User: A leucine on a loop of my target, an HTH hxlR-type domain-containing protein, sits among the aromatic side chains of a nanobody. What does the interface around it look like?

Target sequence: MATPHFHIPQAARDVYSASCPCRLVLDLLADKWSALALGALEAGPVRFGAIKTRLDGISPKVLTAVLRRLEKNELITRTIYPAVPLHVEYELTDLGRDACVPLGSLLSWVEDNVERFPDLP

Starting nanobody: QLQLVESGGGLVQAGGSLRLSCTASGSIGDAGWFRQGPGKEREFVAVISDSGGYTYYVDSVKGRFTISRDNAKNTLYLQMNSLKSEDTAVYYCAAQDEDNLAKFYWGKGTRVTVSS

Predicted structure:
């Protein structure tokens, strides 16, 4: 069943309002593993195992939850390959590629500035 | 670890029908049926997505076989109609654990023999 799509007036889009749906989008994209998973798909379709390997430290259970959440929000799609054995590849949608632009900037900034945070656990 | 058990295999005359079932020990994601004929390698037969919204079949079974699923019962089905002698094989199901997409698990197989 398709979700209804309503136009939200520009004046109602306020990330500082607890009732703005934009907060839910922020919660989704600001999740560490979600941001990293989207970045891992930038170069093209990737299998689960390759995503997991690149996201060093993620468990299969957490990656499964991340990928299902990203798919539910139409940031990624998957293709089932009818082979022996079956496998699945994940790919960014147009929306997912658009989201990768600001997220990529954030990830680059973090990499460039990590030494400025000396008290990390 | 996801466990899969096939059932419904047996002896059937050419032109007949048979329905295979595959029951999983937990919720299953994407899943499919495979078969291995005498002296042959295991081959793909059919696949169904986790919601059932996408299906795909090898050309040799299109129009004769129907894959389906009942997610409330963690069960995958293969309805086989208009059976031919070349459909004789051990049939295997394979499925993902819905809570762990890392790999597909195999069942132990069920034998189907189509007599002419």
């Amino acid at each position: 069943m398709a979700t209804p799509h309503f136009h939200i007036p520009q004046a109602a889009r306020d990330v500082y309002s607890a009732s703005c749906p934009c907060r839910l989008v922020l919660d989704l994209l600001a999740d560490k593993w979600s941001a990293l998973a989207l970045g891992a798909l930038e170069a093209g379709p990737v299998r689960f195992g390759a995503i997991k390997t690149r996201l060093d430290g993620i468990s299969p259970k957490v990656l499964t939850a991340v990928l299902r959440r990203l798919e539910k929000n139409e940031l990624i799609t998957r293709t089932i390959y009818p082979a022996v054995p079956l496998h699945v590849e994940y790919e960014l949608t147009d929306l997912g590629r658009d989201a990768c632009v600001p997220l990529g900037s954030l990830l680059s900034w973090v990499e460039d500035n990590v030494e400025r945070f000396p008290d990390l656990p | 670890q996801l466990q899969l058990v096939e059932s419904g295999g047996g002896l059937v005359q050419a032109g007949g029908s048979l329905r295979l079932s595959c029951t999983a020990s937990g919720s299953i994601g994407d899943a499919g049926w495979f078969r291995q004929g005498p002296g042959k390698e295991r081959e793909f037969v059919a696949v169904i997505s986790d919601s059932g919204g996408y299906t795909y079949y090898v050309d040799s079974v299109k129009g004769r076989f129907t894959i389906s699923r009942d997610n409330a019962k963690n069960t995958l089905y293969l309805q086989m109609n208009s059976l031919k002698s070349e459909d004789t094989a051990v049939y295997y199901c394979a499925a993902q654990d819905e809570d762990n997409l890392a790999k597909f698990y195999w069942g132990k197989g069920t034998r189907v023999t189509v007599s002419s």

Model: Every structure and binding effect here is computed, not measured. Numbering runs sequentially along each chain, not by an antibody scheme.

That leucine is target L86. Its loop, from P82 to L86, meets binder F34, F44, V47, Y56, F104 and W106. Nearby, binder D30 forms a salt bridge with target R78, and binder D50 pairs with target R68 and R78. Binder L101 rests against target F48, T64 and R68. This nanobody is the reference until a better design replaces it.

User: Does the G29→F + N100→D design show enhanced affinity over the reference?

Model: No, predicted affinity is greatly diminished. In the reference, binder G29 grazes target R68, and binder N100 grazes target P60 and T64. The new design cannot be placed reliably, so no contacts explain the drop, and neither swap can be blamed alone.

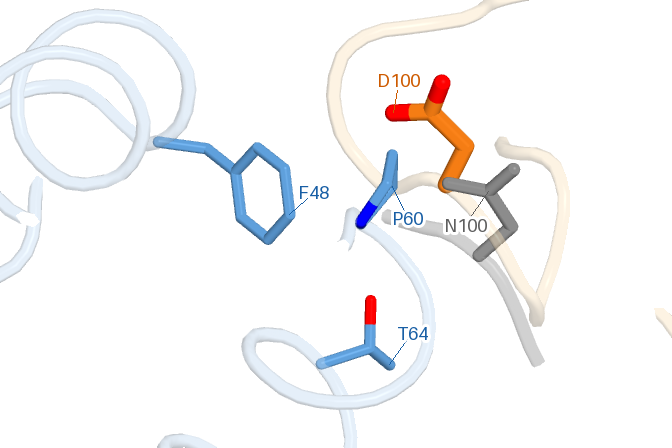
N100→D near target F48, P60 and T64, with the old side chain gray, the new one orange and target residues blue. Throughout, dashed lines are the polar contacts of just the one model drawn; the text goes by what most predictions agree on, which may be fewer bonds.

User: Is A102→S a gain-of-affinity swap?

Model: No, predicted affinity is about unchanged. Serine lies against target F48 as alanine does, suggesting either small side chain fits. Binder E98 gains a salt bridge to target R68 without evident benefit. The reference keeps A102.

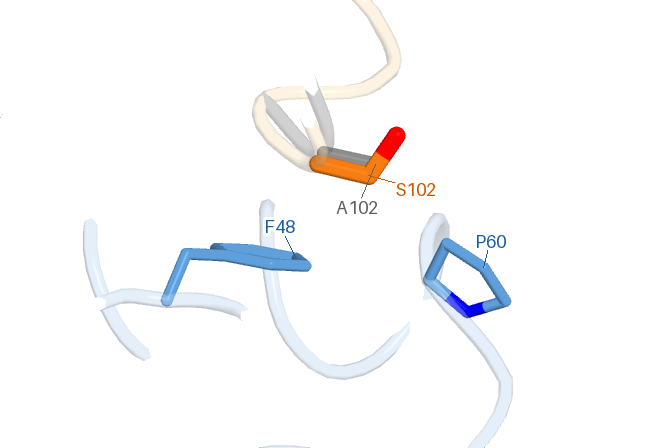
A102→S with target F48 and P60.

User: Say whether E98→A hurts or helps binding.

Model: It is predicted to help, and this design becomes the reference. The hydrogen bond to target R68 involves the backbone and survives the swap. The glutamate side chain therefore seems dispensable, and removing it may spare the cost of confining a flexible, charged group.

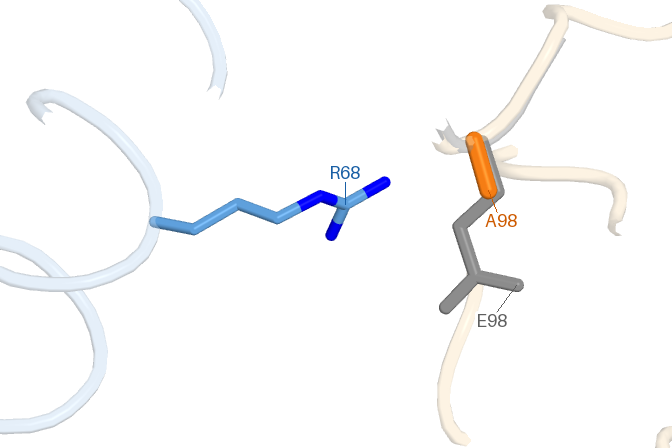
E98→A beside target R68.

User: Can you tell me whether V47→L + D97→W damages the interface?

Model: No, binding is expected to benefit, and both swaps enter the reference. Binder V47 reaches only target L86, while the longer leucine also meets target I80 and P82. Binder F104 adds contact with target P85. Position 97 has no lasting target contact before or after. Fuller nonpolar packing is a plausible cause, though the swaps are not separated.

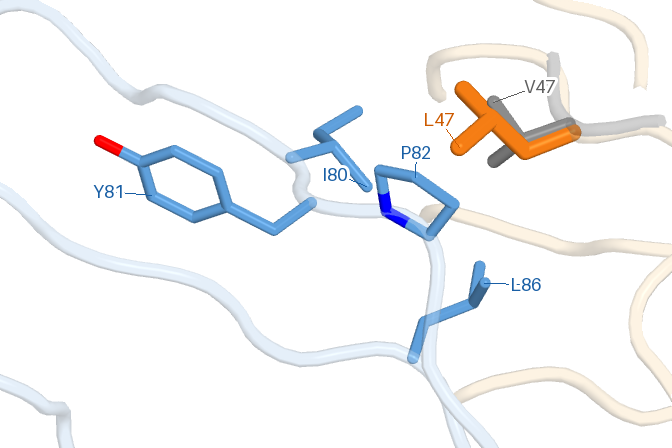
V47→L with target I80, P82 and L86.

User: Does L47→V + N100→D enhance affinity over the reference?

Model: No, computed affinity falls sharply. Valine keeps target I80 and L86 but loses P82, while binder R42 and F104 lose target V84 and P85, respectively. Aspartate, like asparagine, only skims target P60 and T64. Looser loop packing, the added charge or both could be responsible.

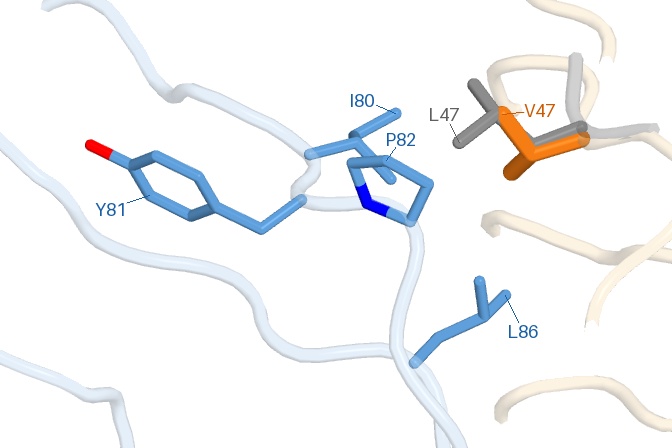
L47→V with target I80, P82 and L86.

User: Does S49→D bring a gain in affinity?

Model: No, modelled affinity stays about level. Both side chains only brush target R78 and I80, and the aspartate forms no salt bridge. Merely placing an acid near an arginine appears insufficient, and S49 stays.

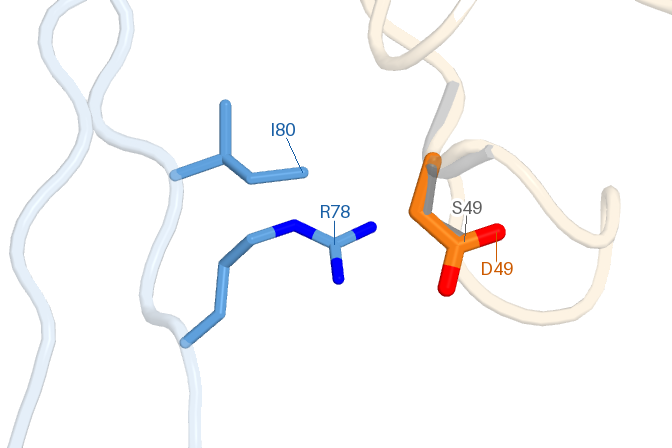
S49→D near target R78 and I80.

User: Does L101→E hurt or help?

Model: It hurts predicted binding. Glutamate keeps the contacts with target F48 and T64, and adds a salt bridge to target R78 and a hydrogen bond to target Y90. However, it gives up leucine's packing against target R68, binder D50 loses its bridge to R78, and binder A102 leaves F48. The new charge may compete with an existing pairing while occupying a spot better suited to leucine.

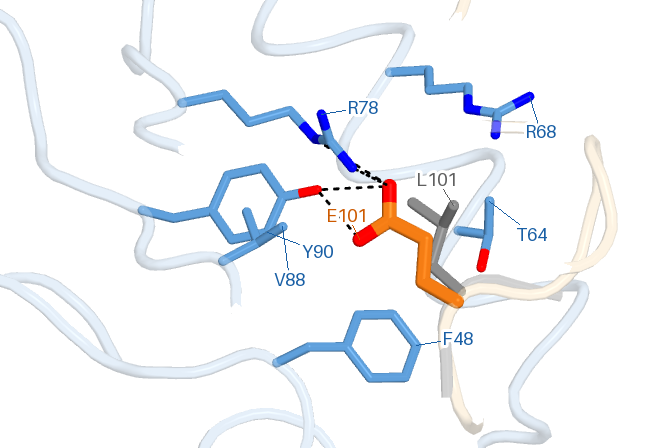
L101→E among target F48, T64, R68, R78 and Y90.

User: Would D30→I damage the interface?

Model: Yes, binding is expected to suffer badly. Binder D30 pairs with target R78 and lies against target I80, whereas the isoleucine design has no dependable bound arrangement. Isoleucine cannot form that salt bridge, which suggests the bridge helps anchor the nanobody.

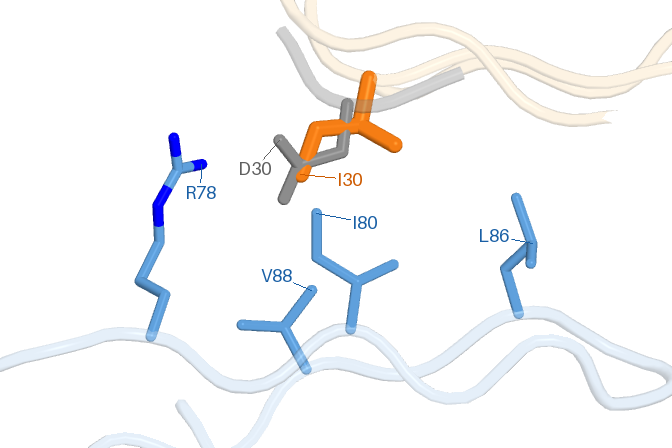
D30→I with target R78, I80, L86 and V88.

User: Does the L47→V + N100→Y design show enhanced affinity?

Model: No, predicted affinity is much diminished. Tyrosine settles against target P60, which asparagine only grazes, but binder position 47 again loses target P82 and binder F104 loses target P85. Both designs that restore valine also replace N100, so the cost cannot be assigned to either position. The reference retains L47 and N100.

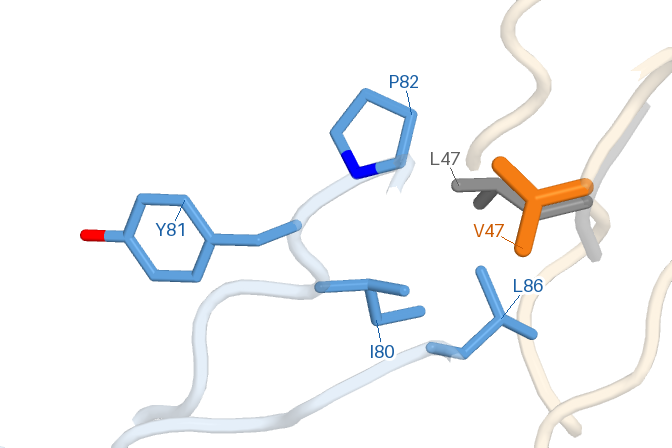
L47→V beside target I80, Y81, P82 and L86.

User: Is D30→E a gain-of-affinity swap?

Model: No, it reduces computed affinity. Glutamate preserves the salt bridge with target R78 and the contact with target I80, and also leans against R78. The contacts do not explain the loss, though the shorter acid may fit the spacing with less strain.

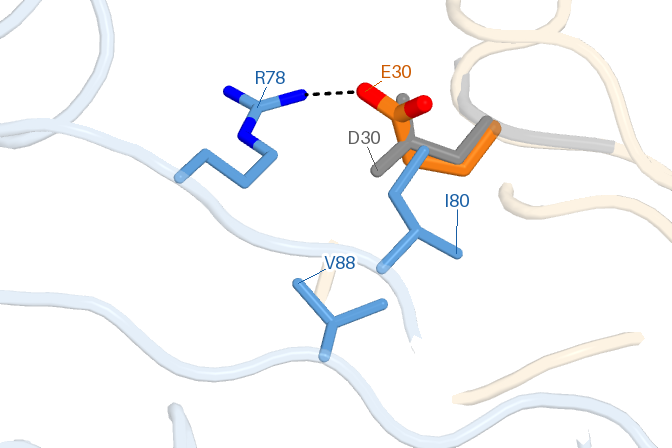
D30→E with target R78, I80 and V88.

User: Say whether D50→Y hurts or helps.

Model: It is predicted to hurt. Aspartate bridges target R68 and R78, despite sitting near the like charge of target E71. Tyrosine lies against those arginines and hydrogen-bonds to E71, while binder L101 loses its R68 contact. The new interactions apparently do not repay what is lost.

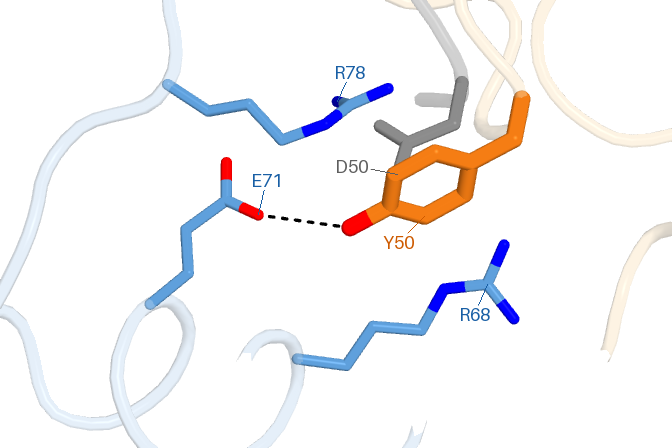
D50→Y among target R68, E71 and R78.

User: Can you tell me whether G32→Y damages the interface?

Model: Yes, modelled binding suffers severely. Glycine scarcely reaches target L86, while tyrosine presses on target I80 and L86. In exchange, binder D30 loses its packing with I80, and binder F44 and L47 lose L86. The ring seems to crowd out its neighbours.

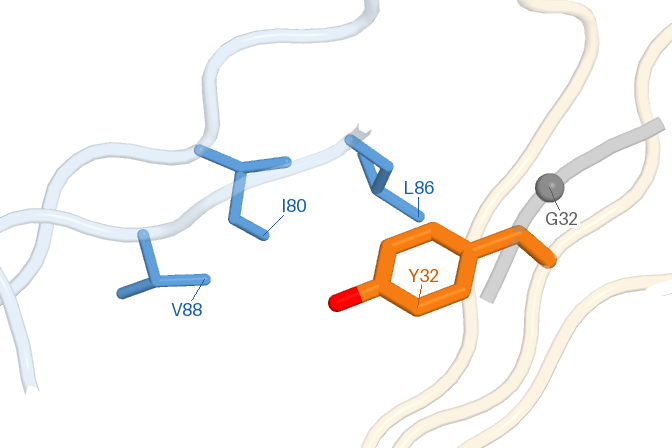
G32→Y with target I80, L86 and V88.

User: Does G29→F alone enhance affinity over the reference?

Model: Yes, predicted affinity is enhanced, and F29 joins the reference. Where glycine only grazes target R68, phenylalanine lies against target R68 and R78. Aromatic rings pair well with arginine's flat, charged end, which may explain the gain. Binder D50 loses its bridge to R68 but also escapes the like charge of target E71. This casts suspicion on N100→D in the earlier pairing with G29→F, although the reference has changed since then.

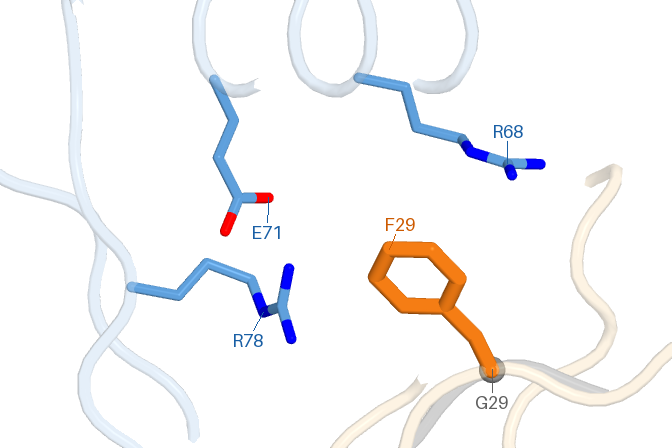
G29→F among target R68, E71 and R78.

User: Does D99→G + F104→Y bring a gain in affinity?

Model: No, it greatly reduces predicted affinity. Tyrosine keeps target P85 and L86 and hydrogen-bonds to the L86 backbone, but loses target V88. Position 99 stays peripheral, yet the backbone hydrogen bonds from binder A98 and L101 to target R68 and T64 disappear. Glycine may loosen the binder's loop, or the hydroxyl may shift the ring, and this design cannot distinguish the two.

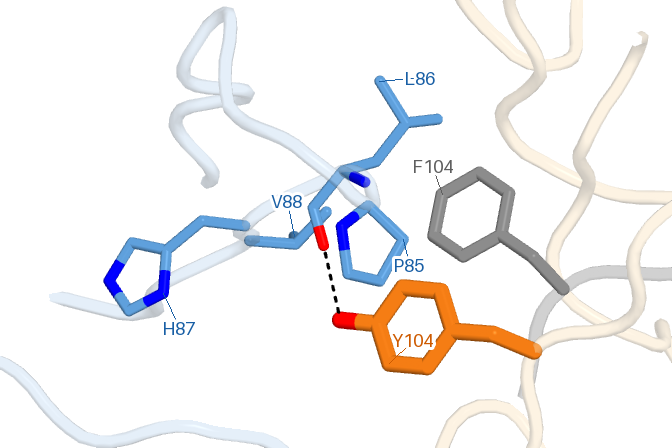
F104→Y with target P85, L86 and V88.

User: Does L101→Y hurt or help binding?

Model: It hurts predicted binding a great deal. Tyrosine keeps leucine's packing with target F48 and T64 and the backbone hydrogen bond to T64, so the contacts offer no explanation. Since glutamate also fares worse here, the site may prefer leucine's size and nonpolar character.

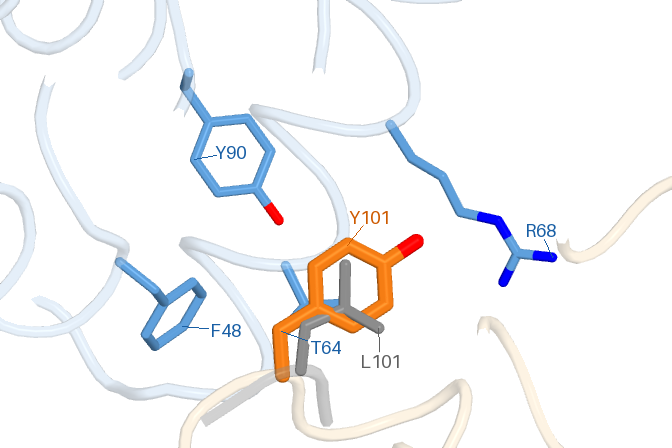
L101→Y among target F48, T64, R68 and Y90.

User: Would F29→E damage the interface?

Model: Yes, binding is expected to suffer heavily. Glutamate replaces the ring's packing with salt bridges to target R68 and R78. With binder D30 and D50 already paired to R78, another acid may crowd the negative charge while sacrificing a broad contact surface.

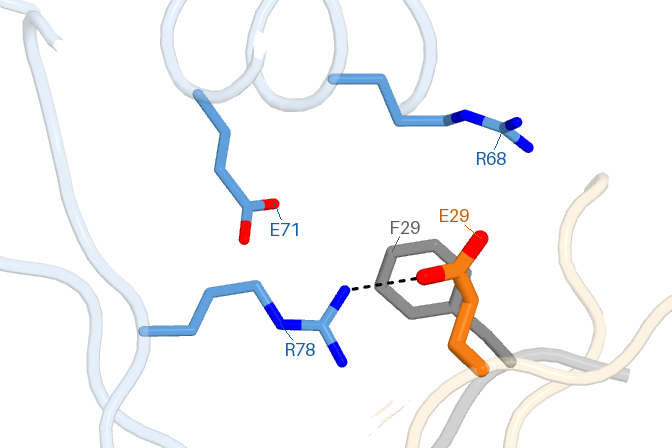
F29→E with target R68, E71 and R78.

User: Does the F29→N + K103→E design show enhanced affinity?

Model: No, computed affinity is diminished. Asparagine hydrogen-bonds to target R68 but lacks the ring's packing against target R68 and R78. Binder position 103 makes no stable target contact with either charge. Losing the ring is the likelier cause, though the charge reversal may contribute.

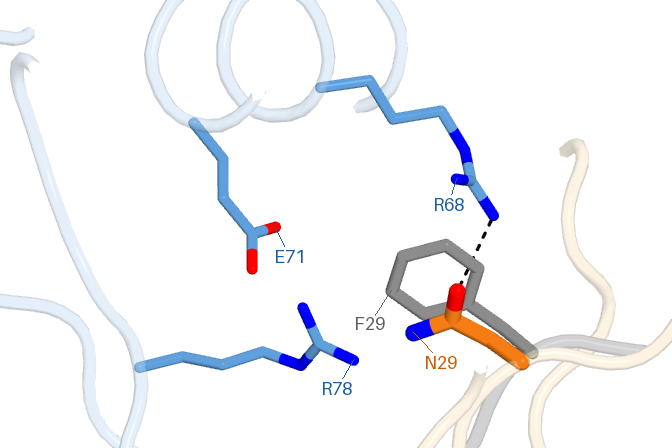
F29→N near target R68, E71 and R78.

User: Is A31→F + F104→M a gain-of-affinity pair?

Model: No, predicted affinity drops steeply, and no trustworthy placement emerges. In the reference, binder A31 just brushes target L86, while binder F104 covers target P85, L86 and V88. Added bulk at 31 might obstruct that fit, or flexible methionine might replace the ring poorly, but both ideas are conjecture.

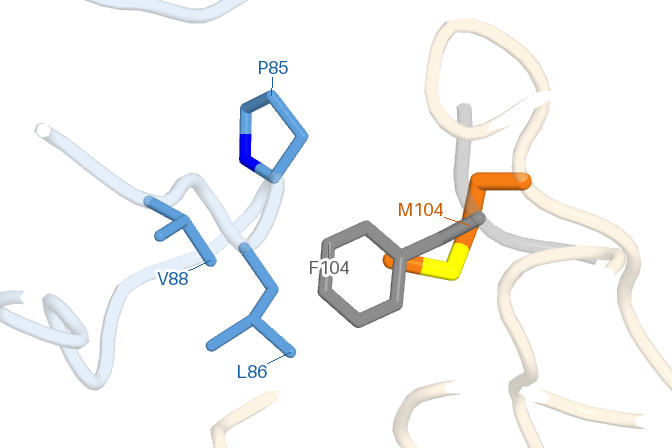
F104→M with target P85, L86 and V88.

User: Say whether Y56→R hurts or helps.

Model: Neither, as predicted binding is about the same. Tyrosine rests on target P82, while arginine finds no steady partner. That contact seems expendable, perhaps because binder F44 and L47 also cover P82. The reference keeps Y56.

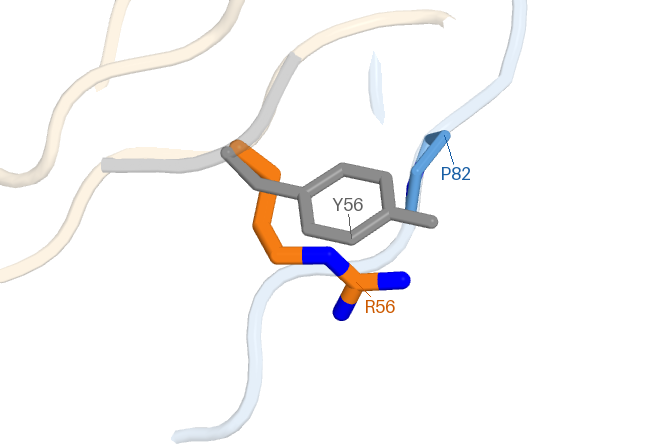
Y56→R beside target P82.

User: Which design is best overall?

Model: The one carrying G29→F + V47→L + D97→W + E98→A. It is predicted to bind far better than the starting nanobody, with a confidently modelled interface.

Final sequence: QLQLVESGGGLVQAGGSLRLSCTASGSIFDAGWFRQGPGKEREFVALISDSGGYTYYVDSVKGRFTISRDNAKNTLYLQMNSLKSEDTAVYYCAAQWADNLAKFYWGKGTRVTVSS

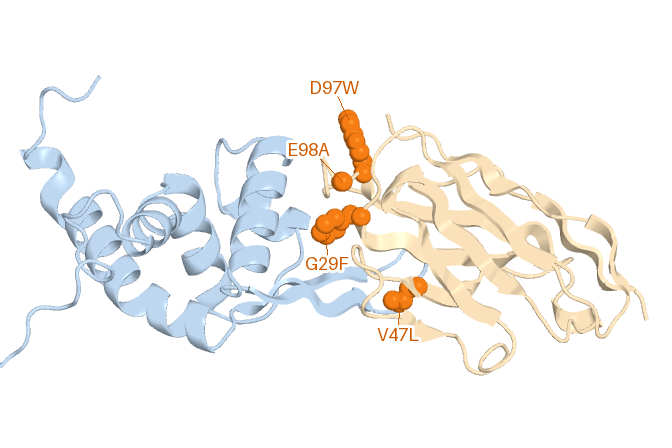
The whole final complex, with the target pale blue, the binder pale orange and side chains that differ from the start as orange spheres.

User: What does this target want from a binder?

Model: The predictions favor a nonpolar cradle for the target's stretch from I80 to V88, centred on L86 and built from binder F34, F44, L47, F104 and W106, with G32 leaving room. At target R68 and R78, they favor an aromatic ring at binder position 29, alongside aspartates at 30 and 50 that pair with R78. At target F48 and T64, they favor leucine at binder position 101, while alanine at 98 suffices for the backbone hydrogen bond to target R68. Binder positions 49, 56 and 102 tolerate the swaps tried.

They disfavor bulk at binder position 32, a longer acid or a nonpolar residue at 30, an acid at 29, tyrosine at 50, and glutamate or tyrosine at 101. Keeping binder L47, N100 and F104 is prudent, though that evidence comes only from paired swaps. A new salt bridge or hydrogen bond is generally a poor trade in these predictions when it costs existing packing.